The target is phosphopantetheine adenylyltransferase from Rhodospirillum rubrum, an enzyme of coenzyme A biosynthesis. The site is a surface of helices and connecting loops that mixes hydrophobic and charged side chains, and the binder is a helical miniprotein of 80 residues.

Target sequence: MMPTERIAVYPGTFDPVTNGHLDIISRAARLVDRLTVGVAVNAGKGPLFSLEERVEMVRVAVDKLPTNGATITVVPFANLLMDFACAQGASMIFRGLRAISDFEYEFQMCGMNSRLNSKVETVFLMASERSQFISSRFVKEIGRLGGDIGGFVPAHVRDRLLDRFEEDAESA

Starting binder sequence: SSSRAVEALLELLAQPFSPEEAREELRRIAERIGNPALARRVDEVVEEMAKRFTRITIGQVMDRLPDDFFREILRALLRR

This is the structural model for those sequences.
Amino acid sequence: MMPTERIAVYPGTFDPVTNGHLDIISRAARLVDRLTVGVAVNAGKGPLFSLEERVEMVRVAVDKLPTNGATITVVPFANLLMDFACAQGASMIFRGLRAISDFEYEFQMCGMNSRLNSKVETVFLMASERSQFISSRFVKEIGRLGGDIGGFVPAHVRDRLLDRFEEDAESA
Amino acid sequence: SSSRAVEALLELLAQPFSPEEAREELRRIAERIGNPALARRVDEVVEEMAKRFTRITIGQVMDRLPDDFFREILRALLRR
Repeated sequence: MMPTERIAVYPGTFDPVTNGHLDIISRAARLVDRLTVGVAVNAGKGPLFSLEERVEMVRVAVDKLPTNGATITVVPFANLLMDFACAQGASMIFRGLRAISDFEYEFQMCGMNSRLNSKVETVFLMASERSQFISSRFVKEIGRLGGDIGGFVPAHVRDRLLDRFEEDAESA
Repeated sequence: SSSRAVEALLELLAQPFSPEEAREELRRIAERIGNPALARRVDEVVEEMAKRFTRITIGQVMDRLPDDFFREILRALLRR
């Protein structure tokens, strides 16, 4: 059988990357030959971390993941997701799901993407642990309130968050 | 402990509700907080989501709120 390279994209703002993101990345990497983790340049409402910081934190984290031979690259993108996916040669876009209601939202977004390019499939992966269902926004706000965030992010990310919260408090 | 409070929070945030159920849950929290502007914004977000979704979560509603309202609700939930 001739080998066919399977290429996928996993997009996000990663502000910051969380253990939930890394769970999806590690599981997606087992399904493909190459996984591009796409870091959105435009994060909407001003991100806590710069693009360079977000990319670096993701790279540090993914370098530690077991990939079973898959190649993981971390690439910023500013264009439409489908255009980015096509430019990466991807046939799949991975999305994470925490609950059934996440699927309804993602299904509507998936319908829009499918109309743009029918050659790229959306693949949903359910979160494998409850503590990994939490978004970056919740991690940031729990941390600002002094809650324990060590279970939701890698140590290098936790340290960067705590430093940033201290900087913000000093500026207030 | 703070780990148990965070765990209980995660369960609540991910629980699927009808829009009306989510409104009622968030209304009880908003009454505890006593911030009418927050309550009004929650109602607006839930009504908009109800036009598009049959099931929503508290976490999804909160993600659509301004940072100050988000923090007020989060603080109230963590005190449980």

All structures and changes in binding described here are computational predictions, not experimental observations.

The binder's helix 1 lies against the target's Ile134, Phe138, Ile142 and Phe152. Its helices 4 and 5 meet the target helix running from Arg137 to Leu145, while the stretch around binder Phe53 reaches target Glu104, Tyr105 and Gln108. Each variant is made from the current lead, initially the starting design, and compared with it. Mutations always refer to the binder.

The first variant, E11L+D63N, changes two acidic residues. Glu11 forms a salt bridge with target Arg130, and Asp63 makes a backbone hydrogen bond to target Arg137. The variant is expected to be a weaker binder. Leu11 finds no steady partner, while Asn63 keeps the hydrogen bond and touches target Phe138. Removing negative charge near two arginines is a plausible cause, though either mutation could be responsible.

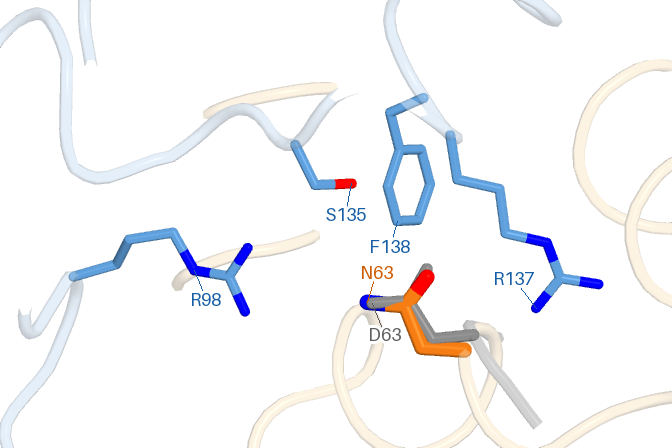
D63N beside target Arg98, Ser135, Arg137 and Phe138, with the old side chain in gray, the new one in orange and target residues in blue. The close-ups each come from a single predicted structure, whose polar contacts are dashed; the text follows the consensus of the predictions, so the two can differ.

F53L shrinks a loop residue whose ring rests on target Glu104, Tyr105 and Gln108. Predicted binding is about the same. Leu53 retains only the Glu104 contact, so the ring's wider reach seems to contribute little. A tie does not displace the current lead, and Phe53 stays.

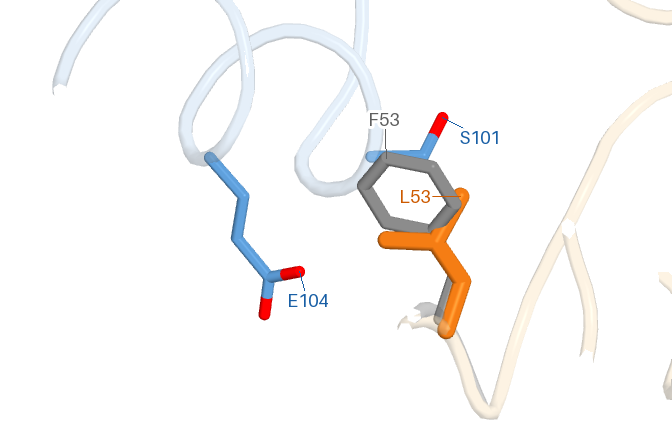
F53L near target Ser101 and Glu104, with the old binder overlaid on the new pose.

L74E puts an acid in helix 5, where the leucine nestles among target Phe138, Glu141, Ile142 and Leu145. A much weaker binder is expected, and the model cannot place it on the target with confidence. A carboxylate here would probably have to shed water to sit among nonpolar side chains, with the like charge of Glu141 close by.

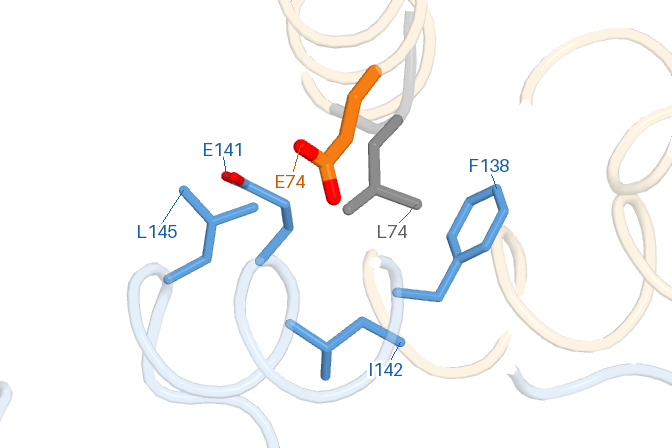
L74E with target Phe138, Glu141, Ile142 and Leu145.

In L13I+F53W, a helix 1 leucine that touches target Phe138 becomes its isomer, and the ring lying on Glu104, Tyr105 and Gln108 grows. The variant is expected to bind about as well as the current lead. Ile13 touches both Ile134 and Phe138, and Trp53 lies against Ser101, Glu104 and Tyr105, hydrogen bonding to Glu104. With both smaller and larger residues accepted, position 53 appears to be a forgiving edge of the interface.

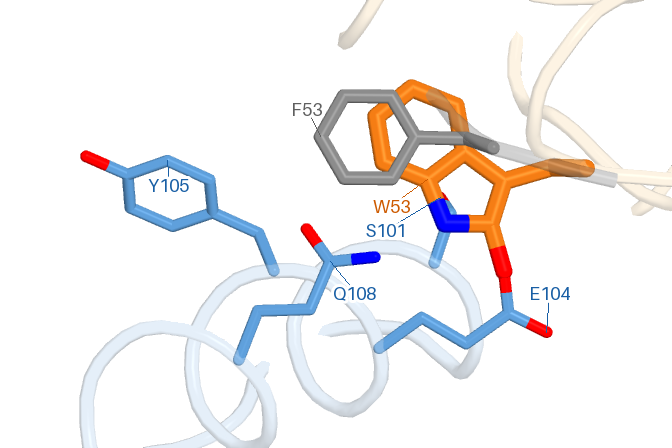
F53W with target Ser101, Glu104, Tyr105 and Gln108.

D63T+R64L alters neighbors in helix 4. Asp63 has its backbone hydrogen bond to target Arg137, and Arg64 only grazes Tyr105 and Arg137. The prediction is for weaker binding. Thr63 keeps the bond and touches Phe133, Leu64 brushes Ser101, and binder Met62 loses contact with Phe138. As with asparagine, a neutral residue at 63 accompanies a decline, which hints that the charge matters, although neither replacement is tested alone.

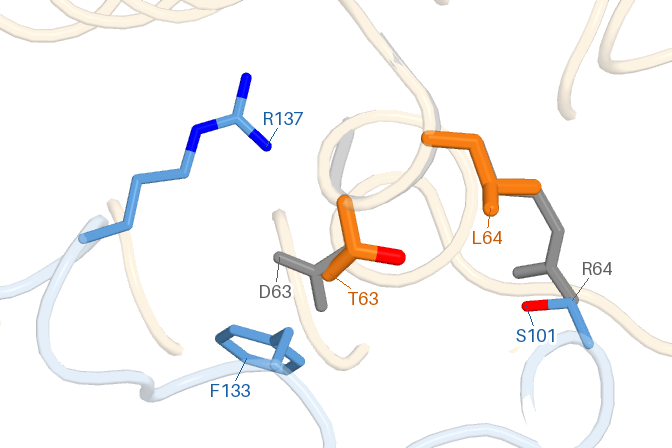
D63T+R64L near target Ser101, Phe133 and Arg137, with the old binder overlaid on the new pose.

M62W+D67A changes two residues that engage target Arg137. Met62 makes a backbone hydrogen bond to it and leans on Phe138, while Asp67 forms a salt bridge with it, close to the like-charged Glu141. This variant is expected to be a far weaker binder, and no reliable bound arrangement emerges. The bulky indole may not fit where a flexible methionine does, and alanine cannot supply the salt bridge, but the two effects cannot be separated.

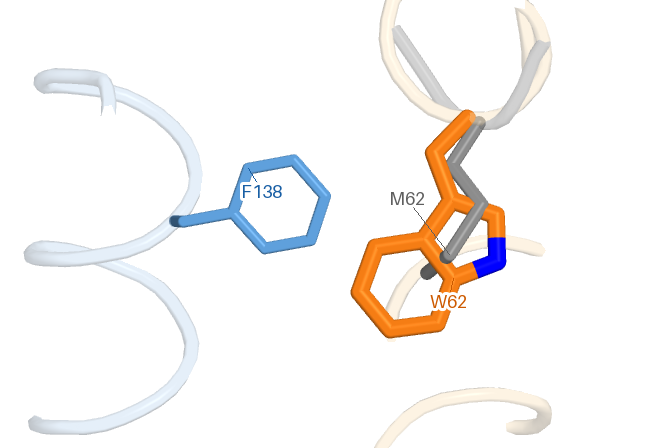
M62W beside target Phe138, with the variant overlaid on the earlier design's pose.

V6M+R52A lengthens a valine that sits on target Phe152 and truncates an arginine that hydrogen bonds to Gln108. Expected binding is essentially unchanged. Met6 reaches Ile142 as well as Phe152, and Ala52 bonds to Gln108 through the backbone. Unless the two mutations offset each other, position 6 has room to spare and the arginine side chain is dispensable.

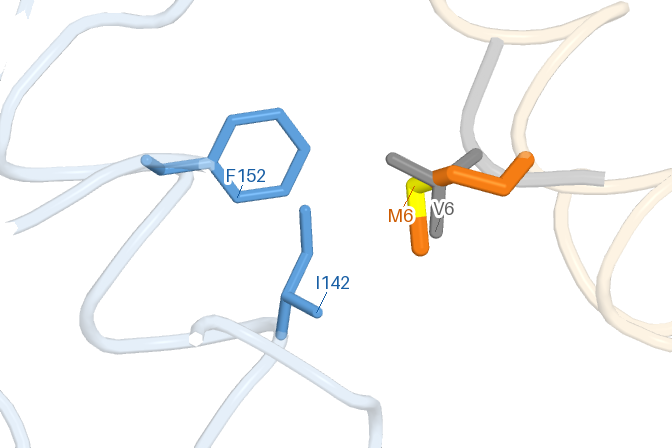
V6M with target Ile142 and Phe152.

F70Y+L78K adds a hydroxyl to a ring that lies against target Arg137, Phe138 and Glu141, and puts a charge in place of a leucine touching Leu145. The model predicts a binder of similar strength. Tyr70 keeps the same partners, and Lys78 contacts Ile142 instead of Leu145. Tyrosine probably preserves the flat packing surface, while lysine, near the binder's end, may use its hydrocarbon stem and leave its charge in water.

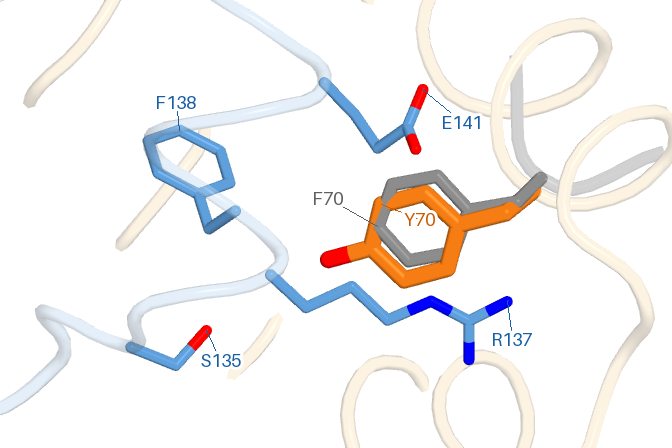
F70Y with target Ser135, Arg137, Phe138 and Glu141.

L65I+L74Y replaces two leucines. Leu65, in a loop, makes a backbone hydrogen bond to target Arg137, and Leu74 sits among Phe138, Glu141, Ile142 and Leu145. The variant is expected to bind much more weakly, and its position on the target is uncertain. Tyrosine may be too large for the space at 74, a position already sensitive to glutamate, though a contribution from Ile65 cannot be excluded.

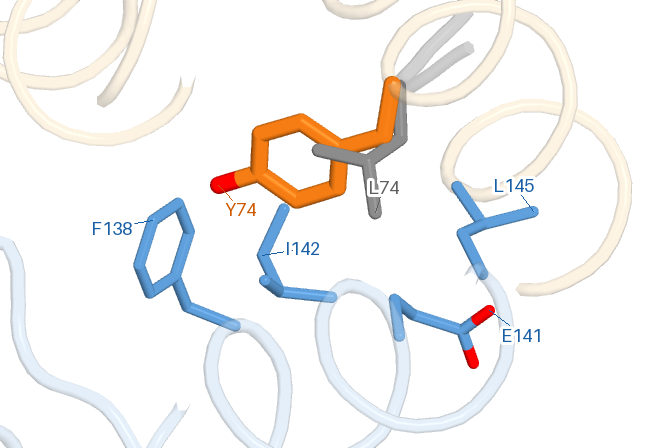
L74Y with target Phe138, Glu141, Ile142 and Leu145.

T54V swaps a hydroxyl for a methyl group in a loop residue that hydrogen bonds to target Glu104. No appreciable change in affinity is predicted. Val54 has no lasting contact with the target, so the bond seems to be worth little, as is common when water can serve both partners equally well.

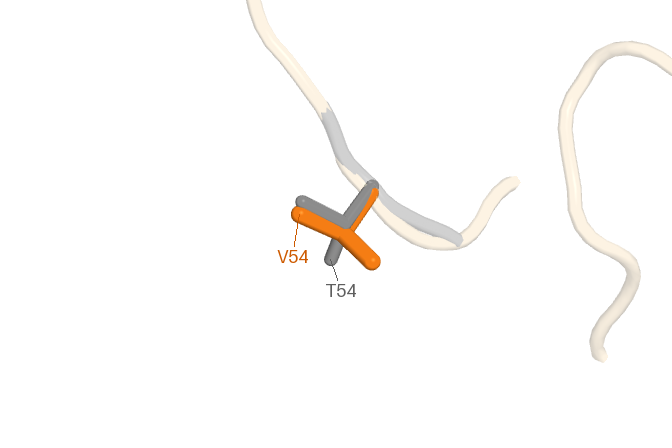
T54V, with the old binder overlaid on the new pose and no target residue near enough to be drawn.

F70Q exchanges the ring against target Arg137, Phe138 and Glu141 for a flexible amide. It is expected to be a much weaker binder, for which the model finds no dependable placement. Since tyrosine is accepted here, the aromatic ring is probably what counts, covering Phe138 and the hydrocarbon stems of its charged neighbors as glutamine cannot.

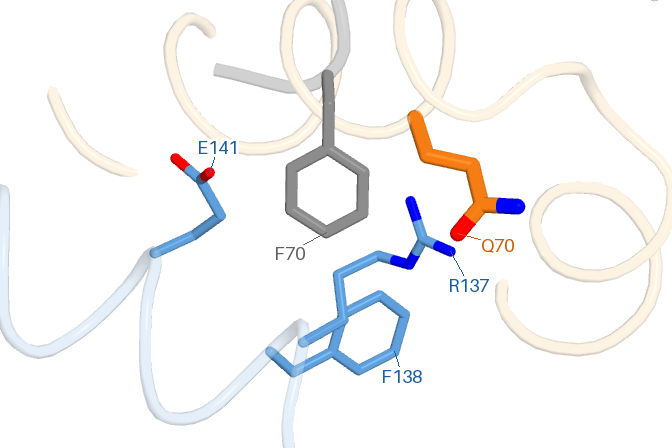
F70Q with target Arg137, Phe138 and Glu141.

L10V+A14N changes adjacent turns of helix 1. Leu10 touches target Ser131, Ile134 and Phe152, whereas Ala14 has no steady partner. This variant is expected to be a stronger binder and becomes the current lead. Val10 keeps Ile134 and Phe152, and Asn14 hydrogen bonds to the backbone of Phe133. The amide may satisfy an exposed backbone group in the target's loop while the smaller valine lets the helix settle, but the gain can be assigned only to the pair.

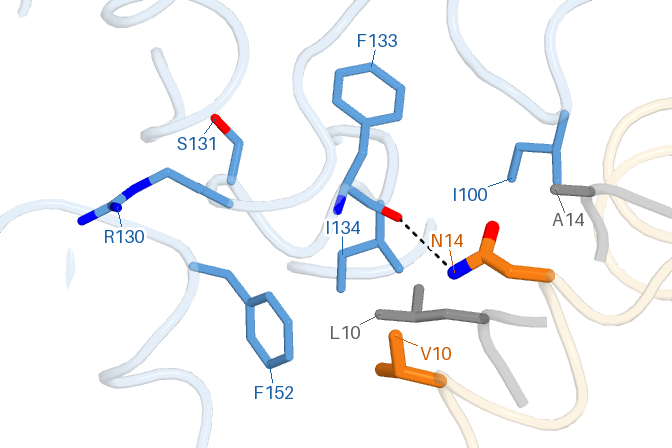
L10V+A14N with target Arg130, Ser131, Phe133, Ile134 and Phe152.

On that background, L65R+R75D replaces the leucine whose backbone bonds to target Arg137 and reverses the charge of an arginine resting on Leu145. Far weaker binding is predicted. Asp75 still touches Leu145, but Arg65 makes only glancing contact with Arg137. Binder Asp63 also loses its bond to Arg137, and Met62 its contact with Phe138. A positive charge introduced near Arg137 may unsettle this whole segment, although Asp75 could share the blame.

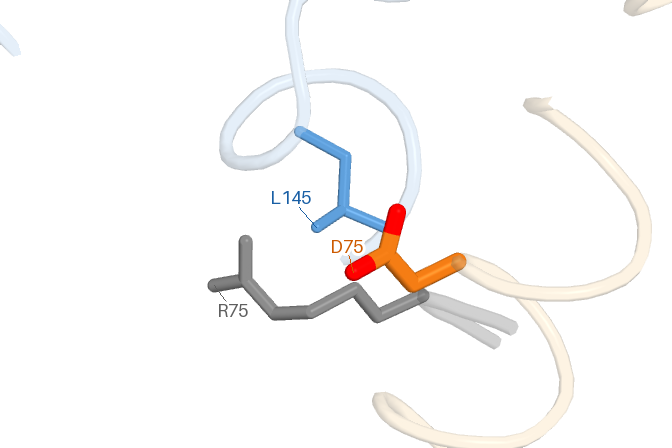
R75D beside target Leu145.

L13K+D67S changes the leucine on target Phe138 and the aspartate paired with Arg137. The result is expected to be a weaker binder. Lys13 lies against Ile134 and Phe138, while Ser67 scarcely reaches Arg137. Both a charge on a hydrophobic patch and a missing salt bridge could be costly, and the latter would agree with the decline in the variant carrying D67A.

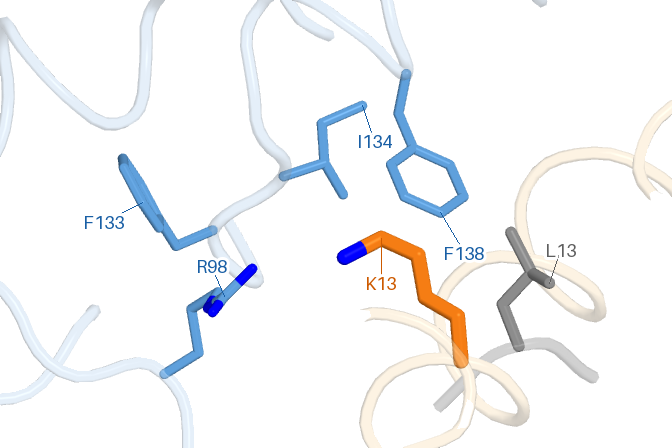
L13K with target Arg98, Phe133, Ile134 and Phe138.

L65T+R75P revisits Leu65, with its backbone bond to target Arg137, and Arg75, which rests on Leu145. Predicted binding stays level with the current lead. Thr65 preserves the bond, and Pro75 still touches Leu145. Neither original side chain therefore seems essential. Because threonine is branched like isoleucine, this also points toward Tyr74 as the likelier problem in L65I+L74Y. The contacts do not explain why proline, usually disruptive in a helix, is tolerated.

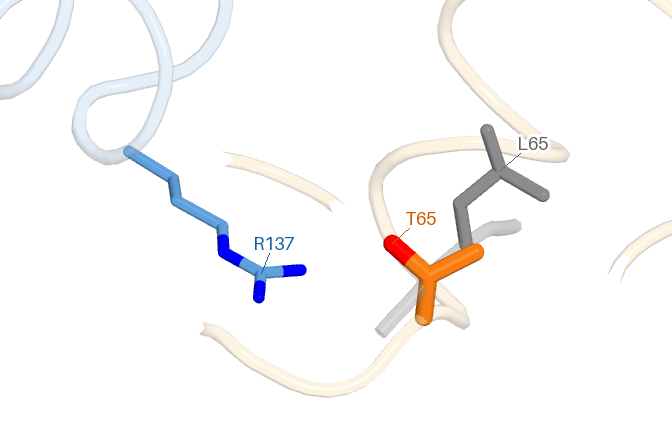
L65T beside target Arg137.

D63E lengthens the acidic side chain by one methylene. In the current lead, Asp63 makes a backbone hydrogen bond to target Arg137 and touches Phe138. The variant is expected to be a stronger binder and takes over as the current lead. Glu63 keeps both contacts and adds a salt bridge with Arg137 and a hydrogen bond to Ser135. The extra length apparently brings the carboxylate within reach of both partners, and this gain belongs to a single mutation.

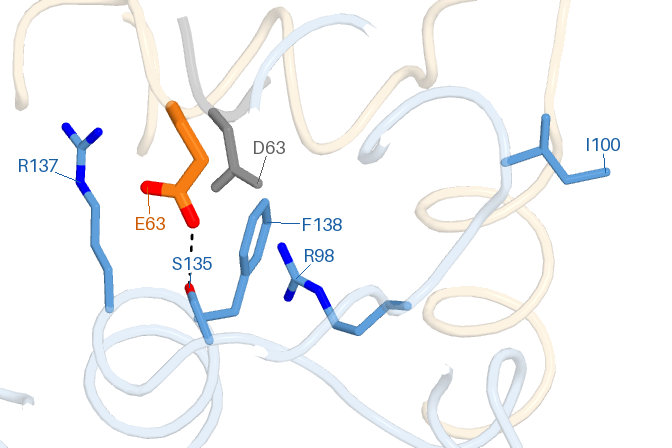
D63E with target Arg98, Ile100, Ser135, Arg137 and Phe138.

The best design overall is L10V+A14N+D63E. It is expected to be a stronger binder than the starting design, and its interface is modelled with confidence.

Final binder sequence: SSSRAVEALVELLNQPFSPEEAREELRRIAERIGNPALARRVDEVVEEMAKRFTRITIGQVMERLPDDFFREILRALLRR

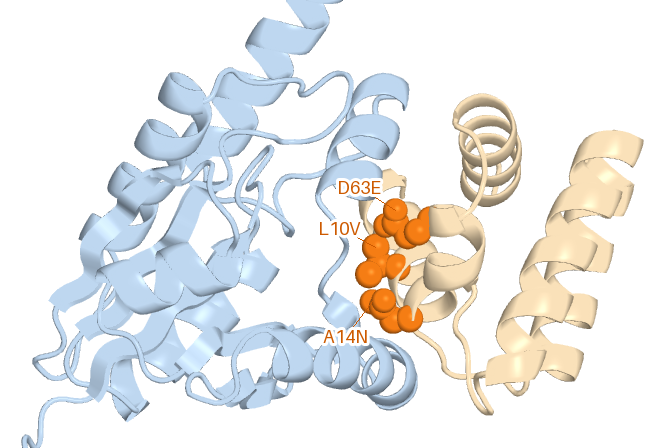
The final complex, with the target in pale blue, the binder in pale orange and side chains that differ from the start as orange spheres.

The predictions favor a binder that covers the target's hydrophobic surface at Phe138, Ile142 and Leu145 with an aromatic ring at binder position 70 and a leucine at 74. Around target Arg137, they favor glutamate at 63, long enough to bridge the arginine and reach Ser135, along with the existing Asp67, Met62 and backbone bond from position 65. On helix 1, they favor nonpolar residues at 6, 10 and 13 against target Ile134, Phe138, Ile142 and Phe152, with Val10 accompanied by an Asn14 that bonds to the loop backbone.

Positions 52 to 54 and 78 appear permissive. The clearest things to avoid are an acid at 74 and loss of the ring at 70. With less certainty, because the mutations come in pairs, the predictions also disfavor bulky rings at 62 or 74, positive charge at 13 or 65, aspartate at 75, and removal of the acids that face the target's arginines.